# Mutating a nanobody against an XRE-family regulator

The target was an XRE-family transcriptional regulator from Burkholderiales: MAKRASYRDHHRMQRVSGKRDDAGHLAAIGATVRARRLEFGVSQEALALLTGIDRSHMGRIERGQRNLTILNLIRIADALNISPSKLLKSSGL

The starting binder was a nanobody: QVQLVESGGGLVQAGGSLRLSCAASGFTSGITPIGWYRQAPGKQRELVAAIYGRGRINYADFVKGRFTISRGNAKNTVYLQMNSLSVEDTAVYYCATFLKNSRTGKNELYWGQGTQVTVSS

Predicted structure:
């Protein structure tokens, strides 16, 4: 049971820390990042380069398909000139 | 009108130090992210260090505490103090910042011409 749940994917992860994204947190964060990036007027490639985050990971983050680290969340927020707390608040957190 | 001018590169012995400078002119407004990137022969351009609009700093993992990015007091001047250099740090170093393209309304990375850093063993 636990093994299957965590395999279901990743729950998740990170989602909520290696766990599943049952509440849609990664999707909401990804949508907020995408919306702010588009408002700021930069491509995913430019944002990836500015943050040092792999471009393929950046796309997955925006689609809610990658459980990003808190450090990468901070890097993204800083690069897009928005506080990490406001970015999370806009994501329903 | 907008110019980014890097300086301070050169040949240095392994273990040595260099200080790179980036002078930006012709910018009209705002806090924009500004940073240093490098490109070694046969490799892709990669982030070294950046200062973001809120003043936070991001260093690439390979920096390992050896480099320090800082702003000057006036005008968009940015420095990269590079210590404990090794052969793997040999590359062309570029400064870059976002510049809003008035035709498209999008911010794009604008690059300087670069300054060569060569570390001899």
């Amino acid at each position: 049971m636990a093994k299957r749940a965590s395999y279901r994917d990743h729950h998740r992860m990170q989602r909520v820390s290696g766990k599943r994204d049952d509440a849609g947190h990664l999707a909401a964060i990804g949508a907020t990042v995408r919306a702010r990036r588009l408002e700021f007027g930069v491509s995913q490639e430019a944002l990836a380069l500015l943050t040092g985050i792999d471009r393929s990971h950046m796309g997955r983050i925006e689609r809610g398909q990658r459980n990003l680290t808190i450090l990468n969340l901070i890097r993204i927020a800083d690069a897009l000139n928005i506080s990490p707390s406001k970015l999370l608040k806009s994501s329903g957190l | 009108q907008v110019q980014l001018v890097e300086s301070g590169g050169g040949l240095v012995q392994a273990g040595g130090s260099l200080r790179l400078s980036c002078a930006a002119s012709g910018f009209t407004s705002g806090i924009t992210p500004i940073g240093w990137y490098r490109q070694a022969p046969g490799k892709q351009r990669e982030l070294v260090a950046a200062i973001y609009g809120r003043g936070r700093i991001n260093y690439a993992d390979f920096v390992k505490g050896r480099f320090t990015i800082s702003r000057g007091n006036a005008k968009n001047t940015v420095y990269l103090q590079m210590n404990s250099l090794s052969v793997e740090d040999t590359a062309v170093y570029y400064c870059a910042t976002f510049l809003k393209n008035s035709r498209t309304g999008k911010n794009e990375l604008y690059w300087g011409q670069g300054t060569q850093v060569t570390v001899s063993s």

The site combined a nonpolar patch (target F40, V42, L49 and L50) with a more polar stretch around target R75 and D78. The nanobody's CDR3 loop and framework covered the patch, while CDR2 reached the charged residues. Numbering is sequential along each chain and follows no antibody scheme. All structures and effects here were computed, and binding was never measured.

## Y52→K

Computed binding went down sharply with Y52→K in CDR2. The tyrosine had hydrogen-bonded to the backbone of target L50 and rested against target L50, D78 and A79. With lysine, no reliable complex was predicted, suggesting that a positive charge near D78 could not replace the ring. The starting design remained the current lead.

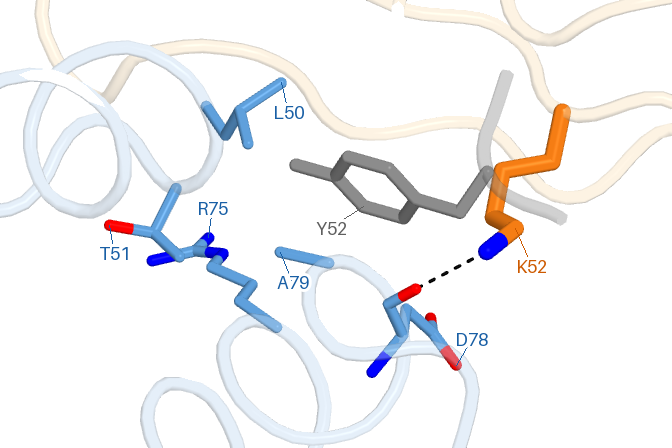
Binder Y52→K, with the old side chain in gray, the new one in orange, and target L50, T51, R75, D78 and A79 in blue. Here and below, any dashes link polar atoms that lie close in one sampled model; the text follows the consensus of the predictions, so the two can differ.

## P33→R/G53→E

The predicted effect of P33→R/G53→E was roughly neutral. In CDR1, arginine traded proline's contact with target L50 for one with F40 and a hydrogen bond to the A79 backbone. In CDR2, glutamate reached target N81. Binder D61 also formed a salt bridge with target R75. The cost of shielding charges from water may have offset these gains, and neither mutation was kept.

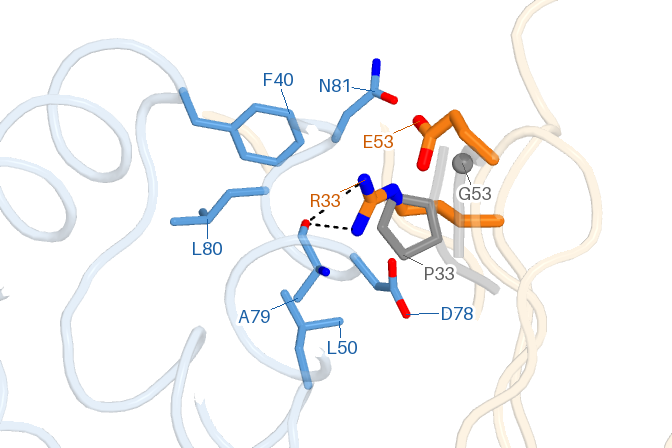
Binder P33→R/G53→E beside target F40, L50, A79 and N81.

## Y52→W

The calculation strongly disfavored Y52→W, and the binder could no longer be placed with confidence. Tryptophan is aromatic but bulkier than tyrosine and lacks its hydroxyl, so aromatic character alone was apparently insufficient.

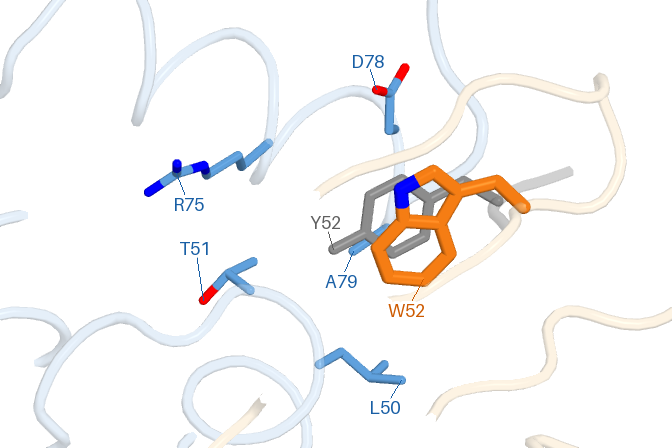
Binder Y52→W near target L50, D78 and A79.

## R54→Y

Predicted affinity fell with R54→Y in CDR2. Arginine had leaned on target S83, whereas tyrosine lay along N81, I82 and S83 and hydrogen-bonded to the S83 backbone. These richer contacts did not explain the decline.

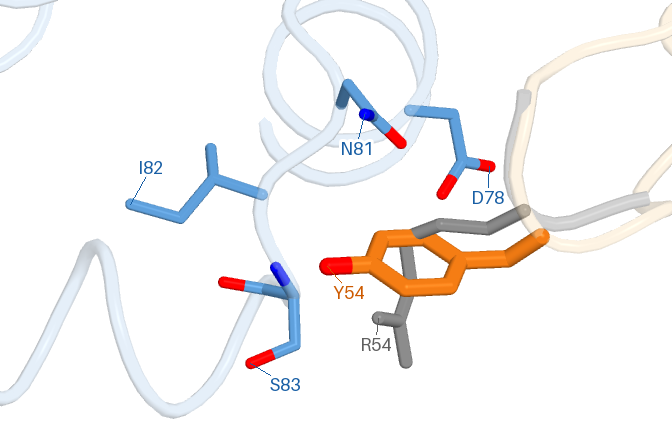
Binder R54→Y alongside target N81, I82 and S83.

## N58→T/F98→D

The pair N58→T/F98→D had a large negative predicted effect and left no dependable binding geometry. N58 in CDR2 had hydrogen-bonded to target R75 and the T51 backbone, while F98 in CDR3 had nestled among target F40, V42, A46 and L50. Burying aspartate there would probably be costly, although the threonine may also have contributed.

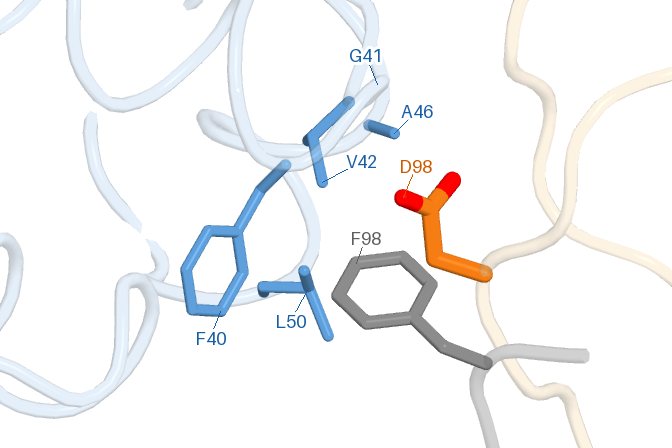
Binder F98→D among target F40, V42, A46 and L50.

## A50→W/L109→W

With A50→W/L109→W, computed binding went down steeply and the complex became uncertain. Binder A50 in CDR2 had only grazed target L50, and L109 in CDR3 had sat against target L49. Either large ring might have crowded the interface.

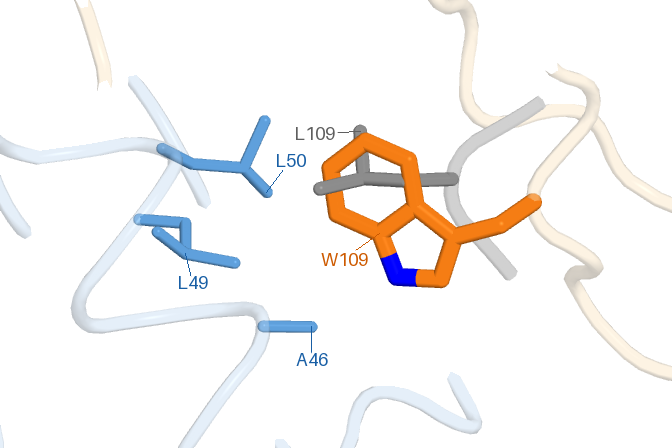
Binder L109→W facing target A46, L49 and L50.

## Y52→D

Predicted affinity fell far below that of the current lead with Y52→D, and no convincing complex emerged. Aspartate might repel target D78, but the similar results for lysine and tryptophan pointed to a broader need for tyrosine's shape and hydrogen bond.

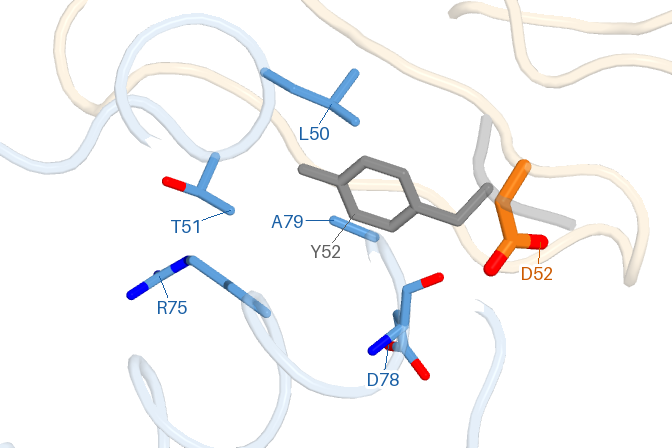
Binder Y52→D, overlaid on the earlier design's pose, with target L50, D78 and A79.

## N107→H/L109→M

The calculation favored N107→H/L109→M in CDR3. Asparagine had hydrogen-bonded to the backbone of target F40; histidine made a backbone-to-backbone bond and also lay against that residue. Methionine gave up leucine's contact with target L49 and brushed L50, while binder R56 gained contact with target I74. Better coverage of F40 may have helped, but neither mutation was tested alone. This candidate became the current lead.

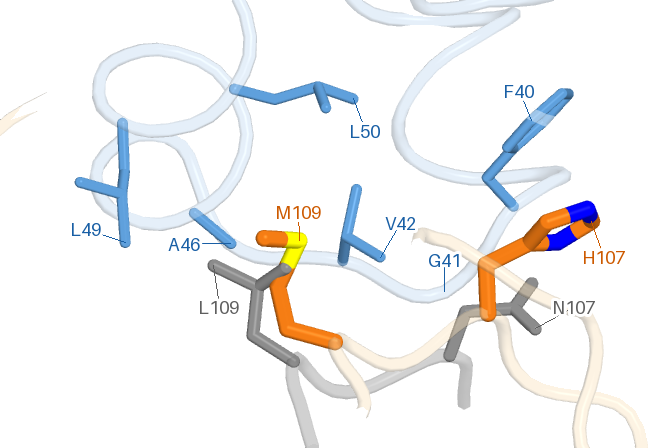
Binder N107→H/L109→M with target F40, L49 and L50.

## H107→W

Computed binding went down with H107→W. Tryptophan preserved histidine's interactions with target F40, and binder Y37 gained a hydrogen bond to the target L49 backbone. However, binder F98 lost touch with target F40, as did binder W111 with target L49, suggesting that the larger ring disturbed the surrounding fit. Histidine stayed.

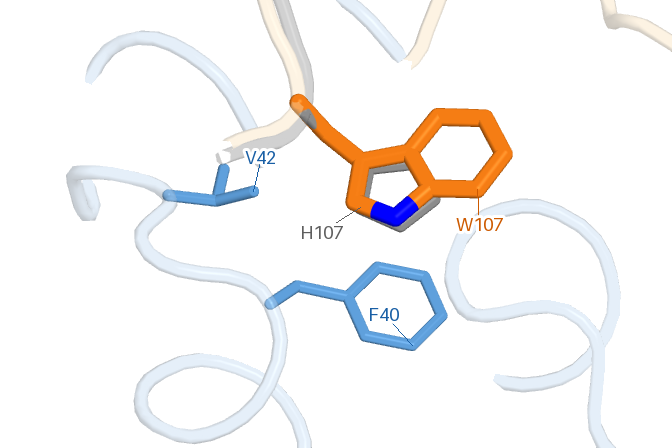
Binder H107→W next to target F40 and V42.

## P33→M

Predicted affinity rose with P33→M. Like proline in the current lead, methionine only skimmed target L50, so the benefit was probably indirect. Binder Y37 gained a hydrogen bond to the target L49 backbone and binder R54 spread onto target N81 and I82, although binder Y52 no longer rested against target L50. The mutation was carried forward.

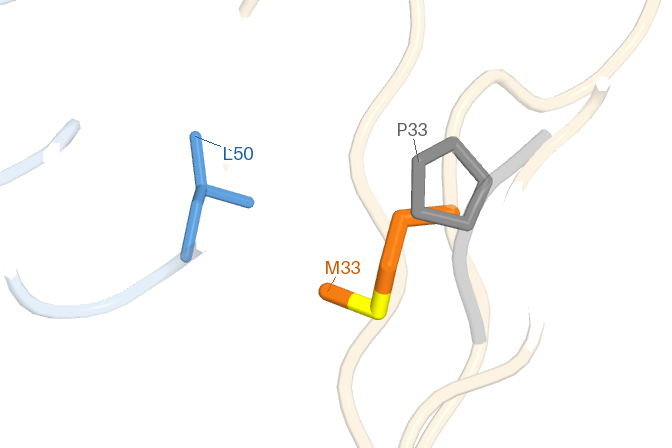
Binder P33→M near target L50.

## R54→K/H107→F

The predicted effect of R54→K/H107→F was negative. Arginine had extended along target N81, I82 and S83, whereas lysine scarcely reached N81. Phenylalanine retained histidine's interactions with target F40, but so had the disfavored tryptophan, so either mutation could have been responsible. Both were dropped.

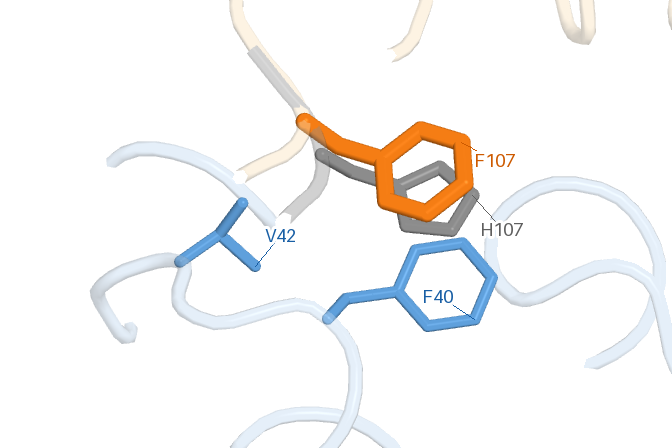
Binder H107→F beside target F40 and V42.

## T32→I/R54→F

Computed binding went up with T32→I/R54→F. In CDR1, isoleucine settled against target N81, which threonine had only grazed. Phenylalanine gave up arginine's contacts and found no lasting partner, and binder K106 lost contact with target G41. Isoleucine's larger nonpolar surface may have outweighed these losses, though its contribution was not isolated. Both mutations entered the current lead.

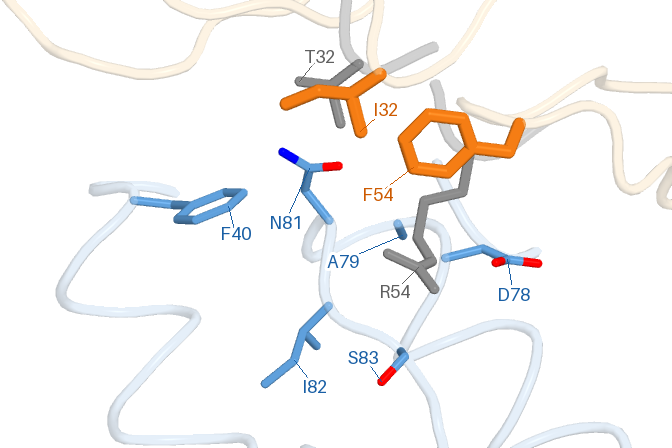
Binder T32→I/R54→F with target D78, A79, N81, I82 and S83.

## F98→W

F98→W was disfavored by the calculation. Tryptophan still met target F40, V42 and L50 and added a hydrogen bond to the A79 backbone. However, the backbone bond between binder H107 and target F40 disappeared, perhaps because CDR3 shifted to accommodate the larger ring.

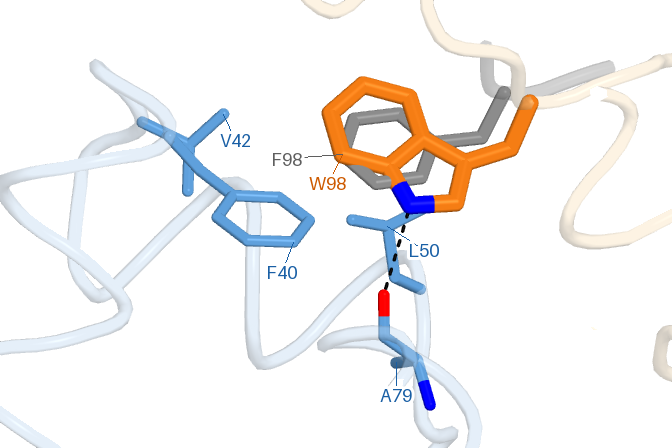
Binder F98→W among target F40, V42, L50 and A79.

## F98→I

Predicted affinity fell with F98→I. Isoleucine touched target F40 and L50 but missed V42. New hydrogen bonds from binder K106 and H107 to the target backbone at L38 and F40, respectively, apparently did not compensate. Phenylalanine seemed to fit better than either a larger or a smaller nonpolar residue, and it was retained.

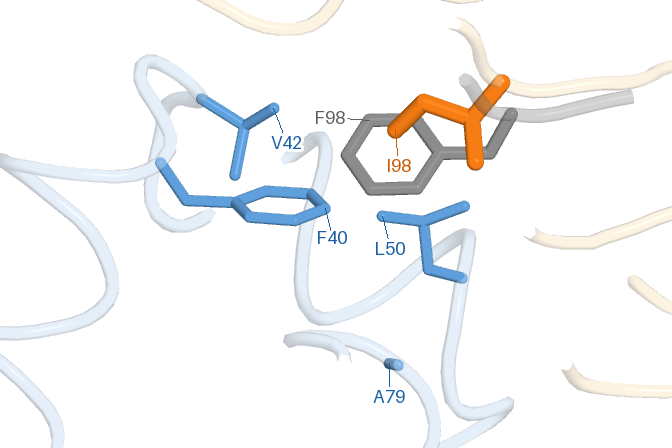
Binder F98→I facing target F40, V42, L50 and A79.

## I32→V/R56→Y

The candidate I32→V/R56→Y had a strongly negative predicted effect and could not be reliably positioned. Valine shortened the side chain that had met target N81. Tyrosine replaced a CDR2 arginine that had lain against target I74 and formed a salt bridge with D78. Losing that charge was a plausible cause, but the pair could not establish it.

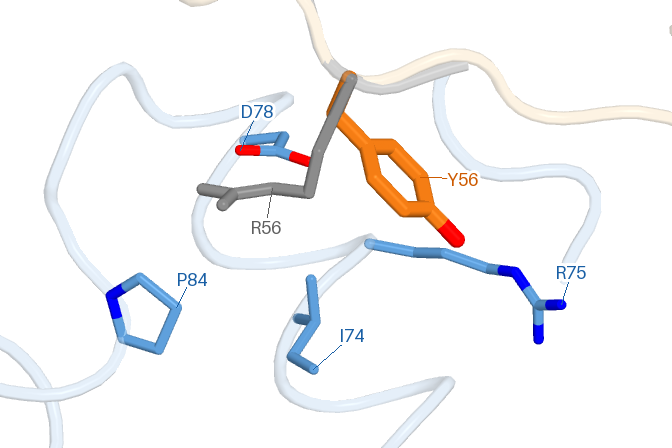
Binder R56→Y, overlaid on the earlier design's pose, with target I74, R75, D78 and P84.

## R56→G

Computed binding went down sharply with R56→G. Glycine lost the salt bridge to target D78 and the contact with I74. Farther away, binder I32 left target N81, binder F98 left target F40, and binder H107 lost its backbone bond. New interactions of binder Y59 and D61 with target R75 did not make up the difference, suggesting that arginine had helped to seat the whole nanobody.

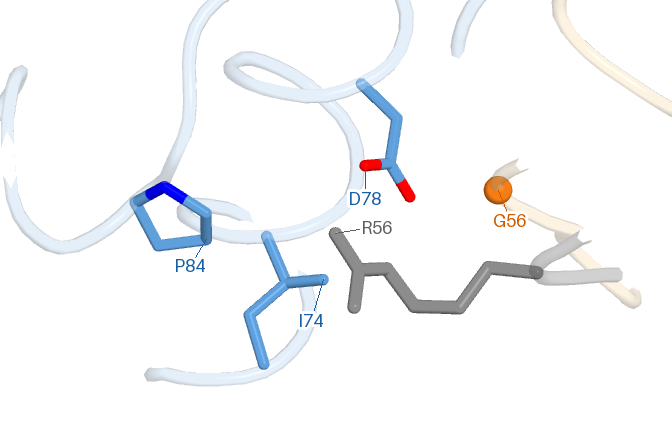
Binder R56→G near target I74, D78 and P84.

## The resulting design

The best design carried T32→I/P33→M/R54→F/N107→H/L109→M, with a confidently modelled interface and predicted affinity far above the start: QVQLVESGGGLVQAGGSLRLSCAASGFTSGIIMIGWYRQAPGKQRELVAAIYGFGRINYADFVKGRFTISRGNAKNTVYLQMNSLSVEDTAVYYCATFLKNSRTGKHEMYWGQGTQVTVSS

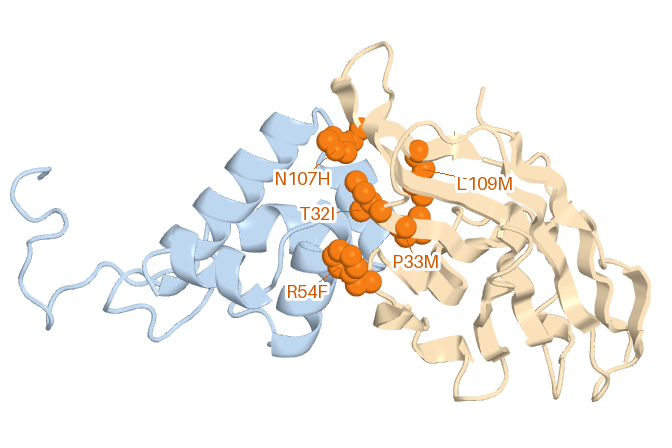
The whole final complex, with the target in pale blue, the binder in pale orange and side chains that differ from the start as orange spheres.

## What this target wants from a binder

In CDR2, the predictions favor tyrosine at binder position 52 to hydrogen-bond to the target L50 backbone, and arginine at 56 to pair with target D78. Binder N58 adds hydrogen bonds to target T51 and R75, although it was never mutated alone.

At the nonpolar patch, they favor phenylalanine at binder position 98 against target F40, V42 and L50, and histidine at 107 beside F40. Framework Y37 and W111 cover target L49, and framework L47 meets target G52, but these were not varied. Around this core, nonpolar binder residues are favored: M33, I32 together with F54, and M109 together with H107.

The calculations argue against replacing binder Y52 or R56, changing the size of F98, or placing tryptophan at 107 or at 50 and 109 together. Extra contacts alone are a poor guide, since several candidates gained hydrogen bonds while their predicted affinity fell.